User: The target is inorganic pyrophosphatase.

Target sequence: MINPWHDVQIGKEAPEYVMGVIEIPKGSKGKYELDKKTGMLILDRVLFSAVHYPANYGFIPQTFCEDHDPLDILIISQIDIPSMTLVKAKVIGVMRMIDGGEADDKIIAVAADDQSVNYINDIDELPPHLMKEVHRFFEDYKKLESKEVKVEDFLGRDEAYRIIQESIELYDKNFRTQR

Starting nanobody, numbered sequentially along the chain: QVQLQESGGGLVQAGGSLRLSCAASERISDFYGIGWFRQGPGKEREFAAAINIVFDITYYADSVKGRFTISRDNDKNTVYLQMNSLKPDDTAVYYCAARAKGSGLLFRQLEAYNYWGQGTQVTVSS

Predicted structure:
């Protein structure tokens, strides 16, 4: 059985370009997550708030974070990209946030093959209103679930590269040593 | 040479309002962010509020959220801190700070800021 977390390669151009596995299409009110046991998507929940994902959302394969999940990625594109699609993503920054008292970083990227966005090289080149929408979405989407999320900062691509490299190293330590 | 000048401090009764101004010698749009920090009697300098100039996103310390509002006027090269419902605990010297291009540091961290004003005293009487 294929498990996209382990069986999809991150790509030889990491951390500047990474492969992303889409879980949740842009505009979705459904929160889909990879089921680590089956490799399928599971509907974790329909969002309680009247909000929709502001961009395509998923994870970077062959990464591991302190919360025992793969590193999350938000992939900006002019289209909504179906769940379980592999997307080459150009890394442009990172959103640092606190969710339930714990750090929860999200890589910000643009779809490398989307001409409408692939000219963007760093997060400060994004339209300011788009980033306001991203900020509001992540702080608001759990409010009717009585959970607090705090967006701490948006940082550029060099910090994003460092975080990706750390998550690759942690993955190698935890999953490749079991061979 | 970047220079920041705070103004608008003073004495106010509890429950009152003040608006602080931070005038910059350079265009506000040339900074990544502008923040306000404060130092109360016998306390360390602490974060109060900040604005990410690039994305126009605002940040507030929990102790001031809902009462303080940070804003900017690019034409006047000025950032404002509107302080409402003031409490005696808000008594402090308020410092304006500016940060150039982003780093791995957060907006609430003192170390993220490259340039500092001289401060303006705010005193809230009970």
């Amino acid at each position: 059985m294929i498990n996209p977390w382990h069986d999809v390669q991150i790509g030889k151009e990491a951390p500047e370009y990474v492969m992303g596995v889409i879980e949740i299409p842009k505009g979705s009110k459904g929160k889909y997550e990879l089921d680590k046991k089956t490799g399928m998507l599971i509907l974790d929940r329909v969002l309680f708030s009247a909000v929709h994902y502001p961009a395509n959302y998923g994870f970077i394969p062959q990464t591991f974070c302190e919360d025992h999940d793969p590193l999350d990625i938000l992939i900006i594109s002019q289209i909504d990209i179906p769940s379980m699609t592999l997307v080459k993503a150009k890394v442009i920054g990172v959103m640092r946030m606190i969710d339930g008292g714990e750090a929860d970083d999200k890589i910000i990227a643009v779809a490398a093959d989307d001409q409408s966005v692939n000219y963007i090289n760093d997060i400060d080149e994004l339209p300011p209103h788009l980033m306001k929408e991203v900020h509001r979405f992540f702080e608001d989407y759990k409010k009717l679930e009585s959970k607090e999320v705090k967006v701490e900062d948006f940082l550029g691509r060099d910090e994003a590269y460092r975080i990706i490299q750390e998550s690759i190293e942690l993955y190698d330590k935890n999953f490749r040593t079991q061979r | 040479q970047v220079q920041l000048q705070e103004s608008g401090g003073g004495l106010v009764q509890a429950g009152g309002s003040l608006r602080l101004s931070c005038a910059a010698s350079e265009r506000i749009s040339d900074f990544y962010g502008i923040g306000w920090f404060r130092q109360g009697p016998g306390k360390e300098r602490e974060f109060a509020a900040a604005i990410n100039i690039v994305f126009d996103i605002t940040y507030y310390a929990d102790s001031v959220k809902g009462r303080f509002t940070i804003s900017r006027d690019n034409d006047k090269n000025t950032v404002y801190l509107q302080m409402n419902s003031l409490k005696p605990d808000d008594t402090a010297v308020y410092y304006c700070a500016a940060r150039a291009k982003g780093s791995g540091l957060l907006f609430r961290q003192l170390e993220a800021y490259n340039y500092w004003g001289q401060g303006t005293q705010v005193t809230v009487s009970s």

Reply: Every structure and outcome here is computed, and none rests on a binding measurement.

User: The first round makes F55M in the binder's CDR2. Does this variant hold on to the target more tightly?

Reply: Seemingly not; its predicted grip loosens. The substitution trades an aromatic ring for a flexible hydrophobic chain. Neither the starting design nor the variant settles into a reliable pose, so no contact can explain the difference. F55 stays.

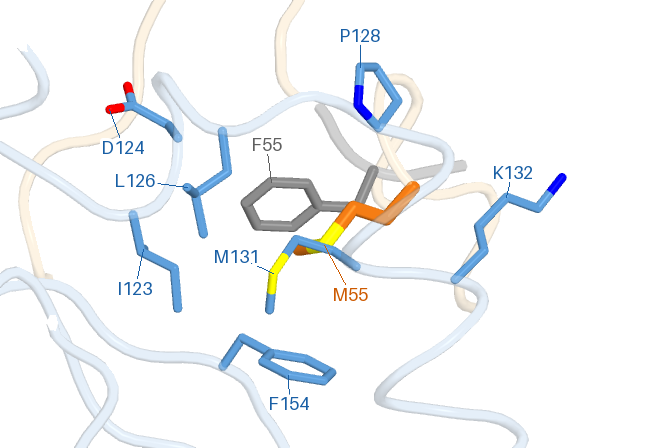
F55M near target I123, L126, P128 and M131, with the old side chain gray, the new one orange and target residues blue. Dashes in these pictures mark polar contacts in a single prediction; some don't hold up in repeat predictions, and the text doesn't count them.

User: Sort L106R, in CDR3, into one of three bins: stronger binder, weaker binder or no change.

Reply: Weaker binder, by prediction. A hydrophobic side chain becomes long and positively charged, but the placement on the target remains too uncertain to say why that hurts. L106 is kept.

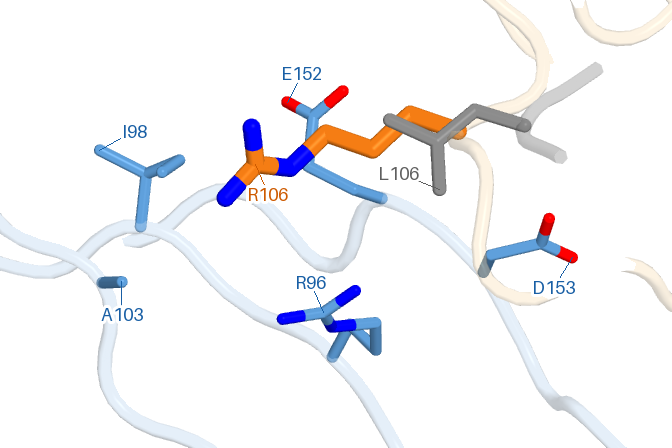
L106R with target R96, I98, E152 and D153.

User: What is your verdict on Y59R, in CDR2: a help, a hindrance or neither?

Reply: A predicted hindrance. Arginine replaces a flat ring with a mobile positive charge. There is still no dependable pose from which to read a cause, and the substitution is dropped.

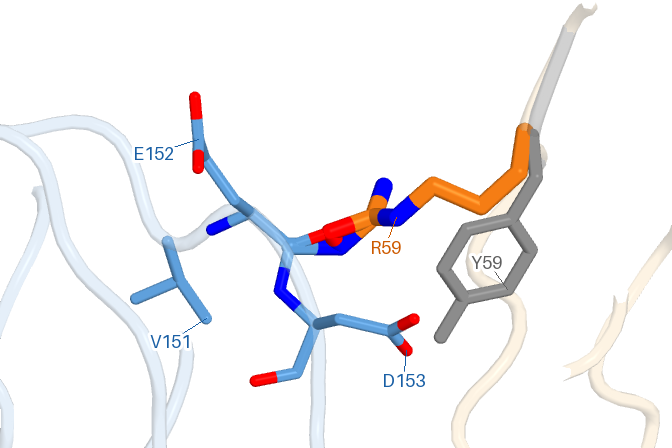
Y59R with target V151, E152 and D153, the old binder laid onto the new pose.

User: Where does G104D, in CDR3, stand relative to the best design so far?

Reply: Behind it in predicted binding. Aspartate adds a negative charge and restricts a backbone that glycine leaves flexible. With the binder's position unresolved, I cannot tell whether either matters.

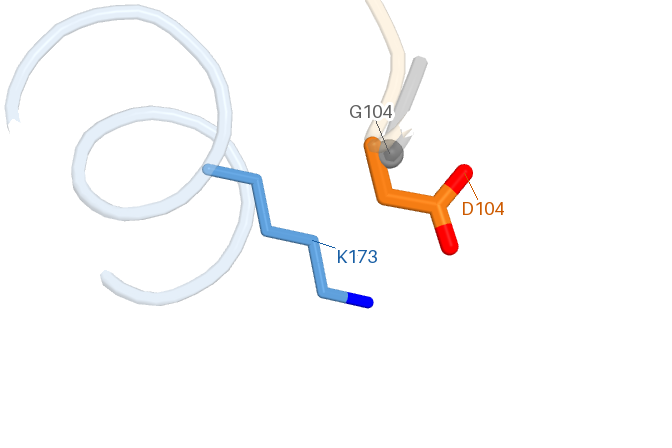
G104D with target K173, the old binder laid onto the new pose.

User: Back in CDR2, does the F55Y variant hold on more tightly?

Reply: Seemingly not; the modelled grip is weaker. Tyrosine keeps the ring and adds a hydroxyl, but no trustworthy pose emerges to show what that group meets. The starting design remains the best design so far.

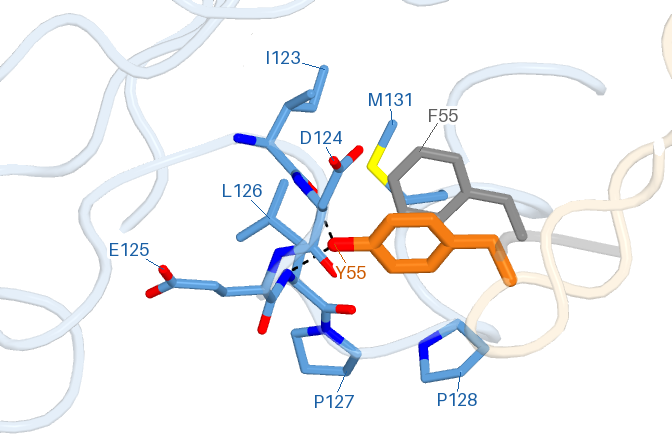
F55Y beside target residues I123 to P128 and M131.

User: Which bin takes S103G, in CDR3: stronger, weaker or unchanged?

Reply: Weaker, as computed. Glycine removes a hydroxyl and gives the loop more freedom. Both versions lack a settled pose, so the cause is open, and S103 stays.

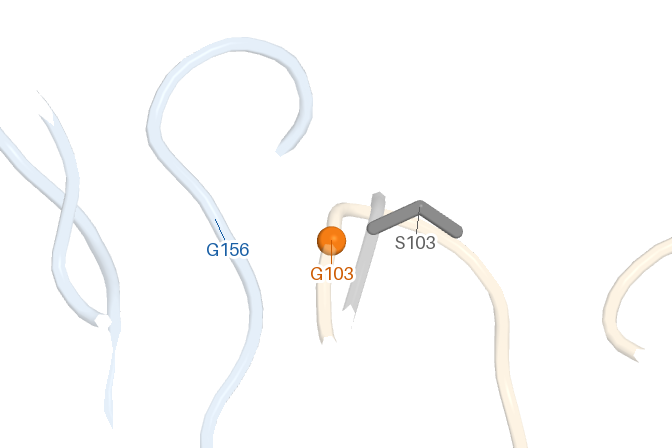
S103G with target G156, the old binder laid onto the new pose.

User: Is F55W/L106W/R108K a help, a hindrance or neither?

Reply: A hindrance to predicted binding. It puts a large ring into each of CDR2 and CDR3 and swaps one positive side chain for another. The pose is again uncertain, and no single substitution can be blamed when three arrive together. None is carried forward.

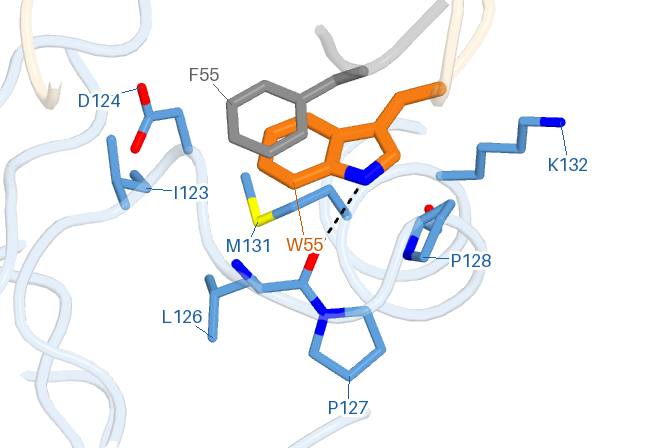
F55W from this variant, with target I123, L126, P128 and M131.

User: Where does F107S, in CDR3, stand against the best design so far?

Reply: Far ahead in predicted binding. With F107 there is no reliable pose, whereas the variant has a defined one, in which binder S107 hydrogen bonds to target D153 through both its backbone and its side chain. D153 lies on a strand, next to another acidic residue, E152. A polar side chain plausibly suits that surface better than a phenyl ring, which cannot offer the same hydrogen bonding. This becomes the best design so far.

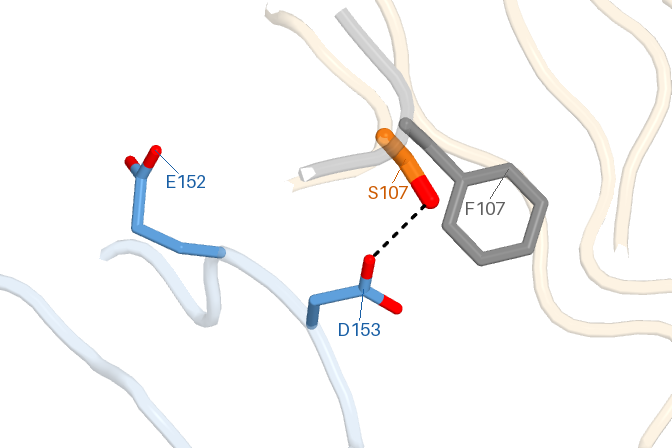
F107S with target E152 and D153.

User: On that new background, does G104T hold on more tightly?

Reply: Seemingly yes, the predictions say. Binder G104 only grazes target L155 and E159, while T104 rests against E159, on a helix. Binder F55 also gains contact with target L126.

There are losses too: binder K101 gives up its salt bridge to target D124, S107 its side-chain hydrogen bond to D153, and R108 its packing against K150. The added packing apparently outweighs them, and threonine may supply it without bringing a negative charge up to E159, as aspartate would. T104 is carried forward with S107.

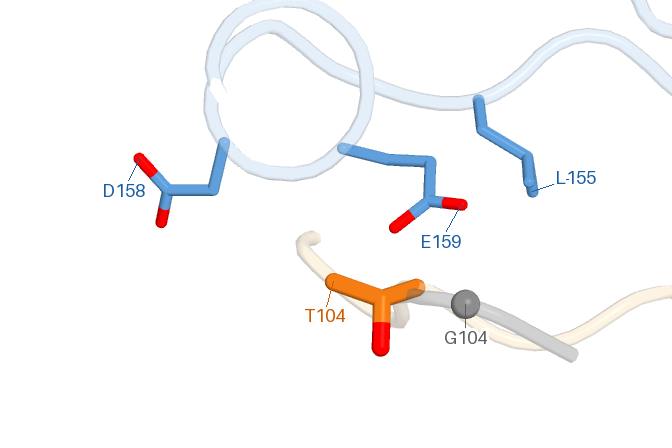
G104T with target L155, D158 and E159.

User: Sort K101E, also in CDR3: stronger, weaker or no change?

Reply: A much weaker binder, by prediction. Binder K101 by now only brushes target D124, yet with glutamate there the whole pose becomes unreliable. Repulsion between the new carboxylate and D124 is a likely reason, since charges act even without close contact. K101 stays.

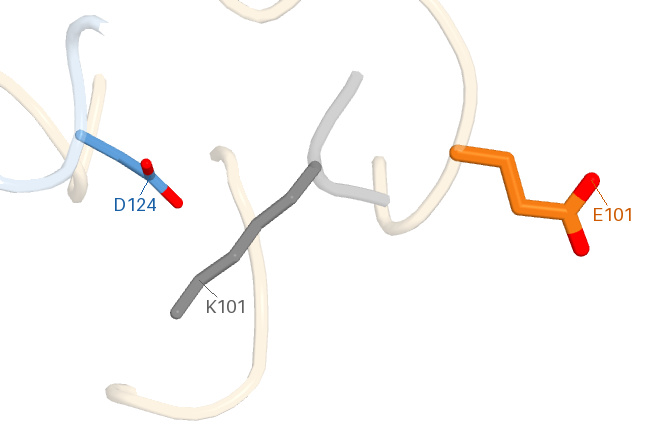
K101E with target D124, the variant laid onto the earlier design's pose.

User: What is the verdict on Y32G, in CDR1?

Reply: A predicted hindrance. Binder Y32 hydrogen bonds to the backbone of target F154, and glycine makes no lasting contact at all. Binder F55 also loses touch with target L126. S107 regains its side-chain bond to D153, but that does not compensate. The tyrosine probably serves as an anchor, long enough to bring a hydroxyl to the target's strand, and it is retained.

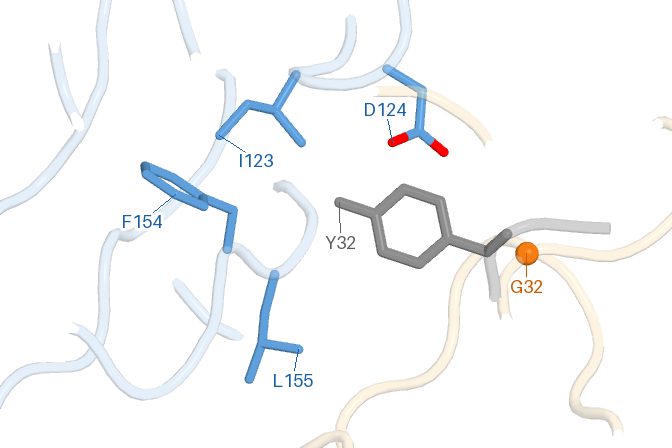
Y32G with target I123, D124, F154 and L155.

User: Where does I57M, in CDR2, stand relative to the best design so far?

Reply: Far behind in modelled binding. Binder I57 nestles against target M131, K132 and H135 on a helix, and against F154. Methionine keeps three of those partners but loses K132. Nearby, binder F55 comes away from target L126, and Y59 from D153.

Both side chains are hydrophobic, so shape is the likelier issue. Branched, fairly rigid isoleucine may seat this part of CDR2 in a way that a longer, floppier chain cannot. I57 is kept.

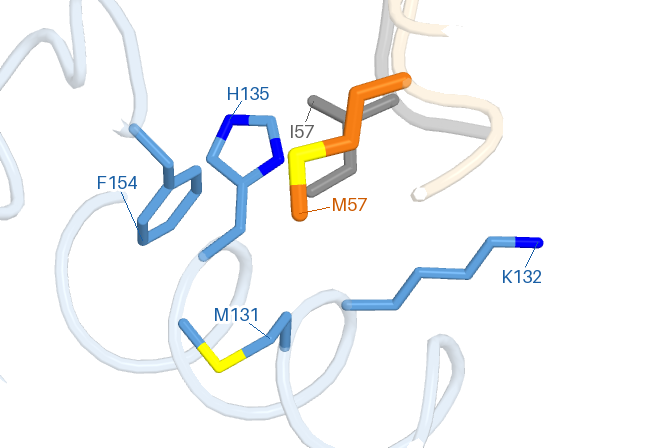
I57M with target M131, K132, H135 and F154.

User: Does F55W/S107Q/L110P, spanning CDR2 and CDR3, hold on more tightly?

Reply: Seemingly yes, and by a large predicted margin. Binder F55 lies against target I123, L126, P128 and M131. W55 keeps I123, P128 and M131, reaches F154, and exchanges the packing on L126 for a hydrogen bond to its backbone. Tryptophan suits such a site, having a broad hydrophobic face and a ring NH to donate.

Binder Q107 keeps the backbone hydrogen bond that S107 makes to target D153, packs against that residue, and adds a hydrogen bond to the backbone of E152. Position 110 has no steady target contact as either leucine or proline, so any effect there is presumably indirect. Meanwhile, binder I57 loses contact with target F154, and Y59 with D153.

The credit cannot be divided among the three, and F55W also appears in the earlier triple that falls behind, so context may matter. All three join T104 in the best design so far.

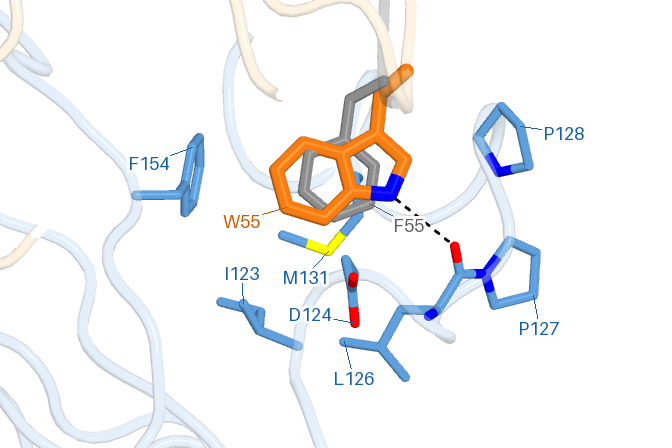
F55W from this variant, with target I123, L126, P128, M131 and F154.

User: Which bin takes V54F/W55F/Y59Q, all in CDR2?

Reply: Weaker binder, with a large predicted drop. Binder F54 keeps valine's contact with target D124 and adds P128, while Q59 touches E152 as tyrosine does. F55 retains tryptophan's packing partners but has no NH to bond to the backbone of target L126.

The changes spread further. Binder I57 leaves target M131 and K132 for F154, and framework residue D62 loses its salt bridge to target K150. Binder N52 gains a hydrogen bond to target D153, and D56 a salt bridge to K132, yet these do not rescue the variant. Losing the L126 bond and unseating I57 are plausible causes, though no substitution is isolated. All three are discarded.

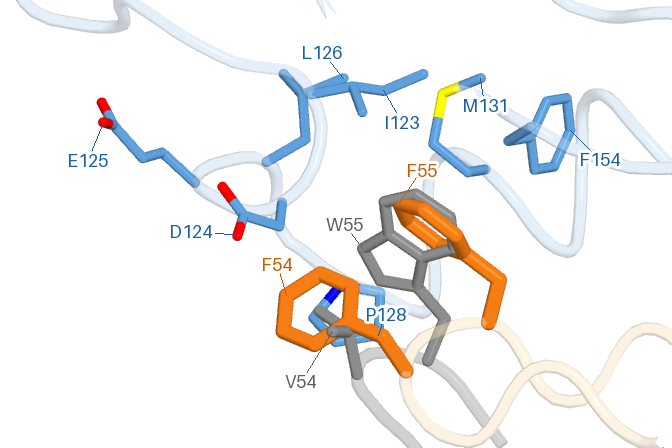
W55F and V54F with target I123, D124, L126, P128, M131 and F154.

User: Is I57V a help, a hindrance or neither?

Reply: A hindrance, according to the prediction. Valine keeps the branching but is one carbon shorter. It still touches target K132 and H135 but no longer reaches M131, and binder W55 loses its hydrogen bond to the L126 backbone. Taken with I57M, this suggests that the position needs both isoleucine's reach and its shape, perhaps partly to keep residue 55 in place. I57 stays.

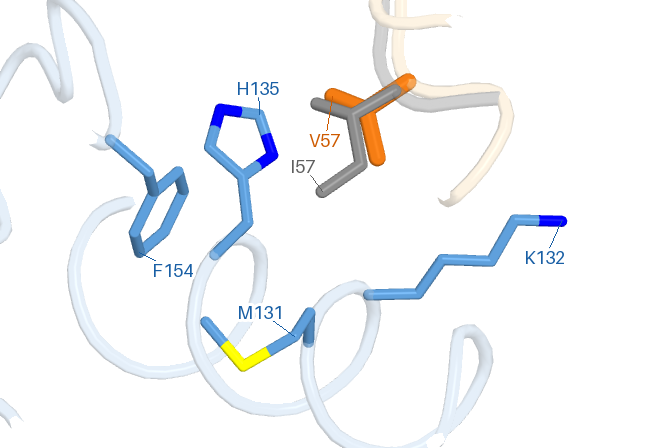
I57V with target M131, K132, H135 and F154.

User: Which design is best overall?

Reply: The one carrying F55W/G104T/S107Q/L110P. It is predicted to bind far better than the start, and its modelled interface is well defined.

Final sequence: QVQLQESGGGLVQAGGSLRLSCAASERISDFYGIGWFRQGPGKEREFAAAINIVWDITYYADSVKGRFTISRDNDKNTVYLQMNSLKPDDTAVYYCAARAKGSTLLQRQPEAYNYWGQGTQVTVSS

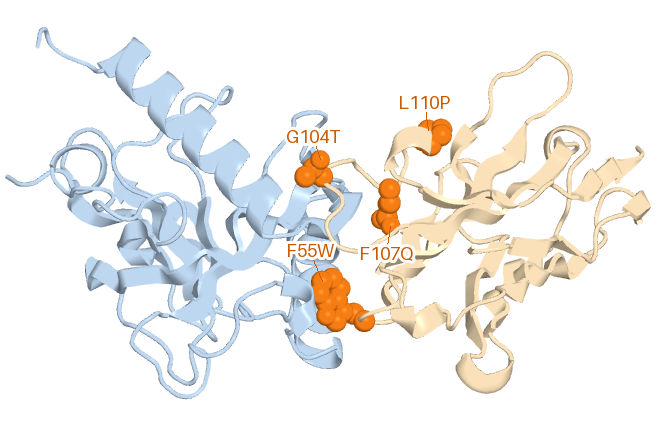
The whole final complex, with the target pale blue, the binder pale orange and the side chains that differ from the start as orange spheres.

User: What does this target want from a binder?

Reply: The predictions favor hydrophobic packing on one patch and polar contacts along the neighboring strand. On the patch, binder W55 covers target I123, P128, M131 and F154 and bonds to the L126 backbone, while I57 fits against M131, K132 and H135. That points to a large ring with a hydrogen-bond donor at 55 and isoleucine at 57.

Along the strand, they favor a polar, uncharged residue at binder position 107 to engage target E152 and D153, and tyrosine at 32 to reach the F154 backbone. Threonine at 104 adds packing on target E159. Binder R99, R108 and D62 form salt bridges with target D153, E152 and K150 respectively, although none is tested alone. Binder V54 against target D124, Y59 against E152, and L106 against R96 and E152 complete the surface.

The predictions disfavor phenylalanine at binder position 107, a negative charge at 101 near target D124, glycine at 32, and either methionine or valine at 57. Substitutions that fall behind while the pose is still uncertain say much less about what this surface prefers.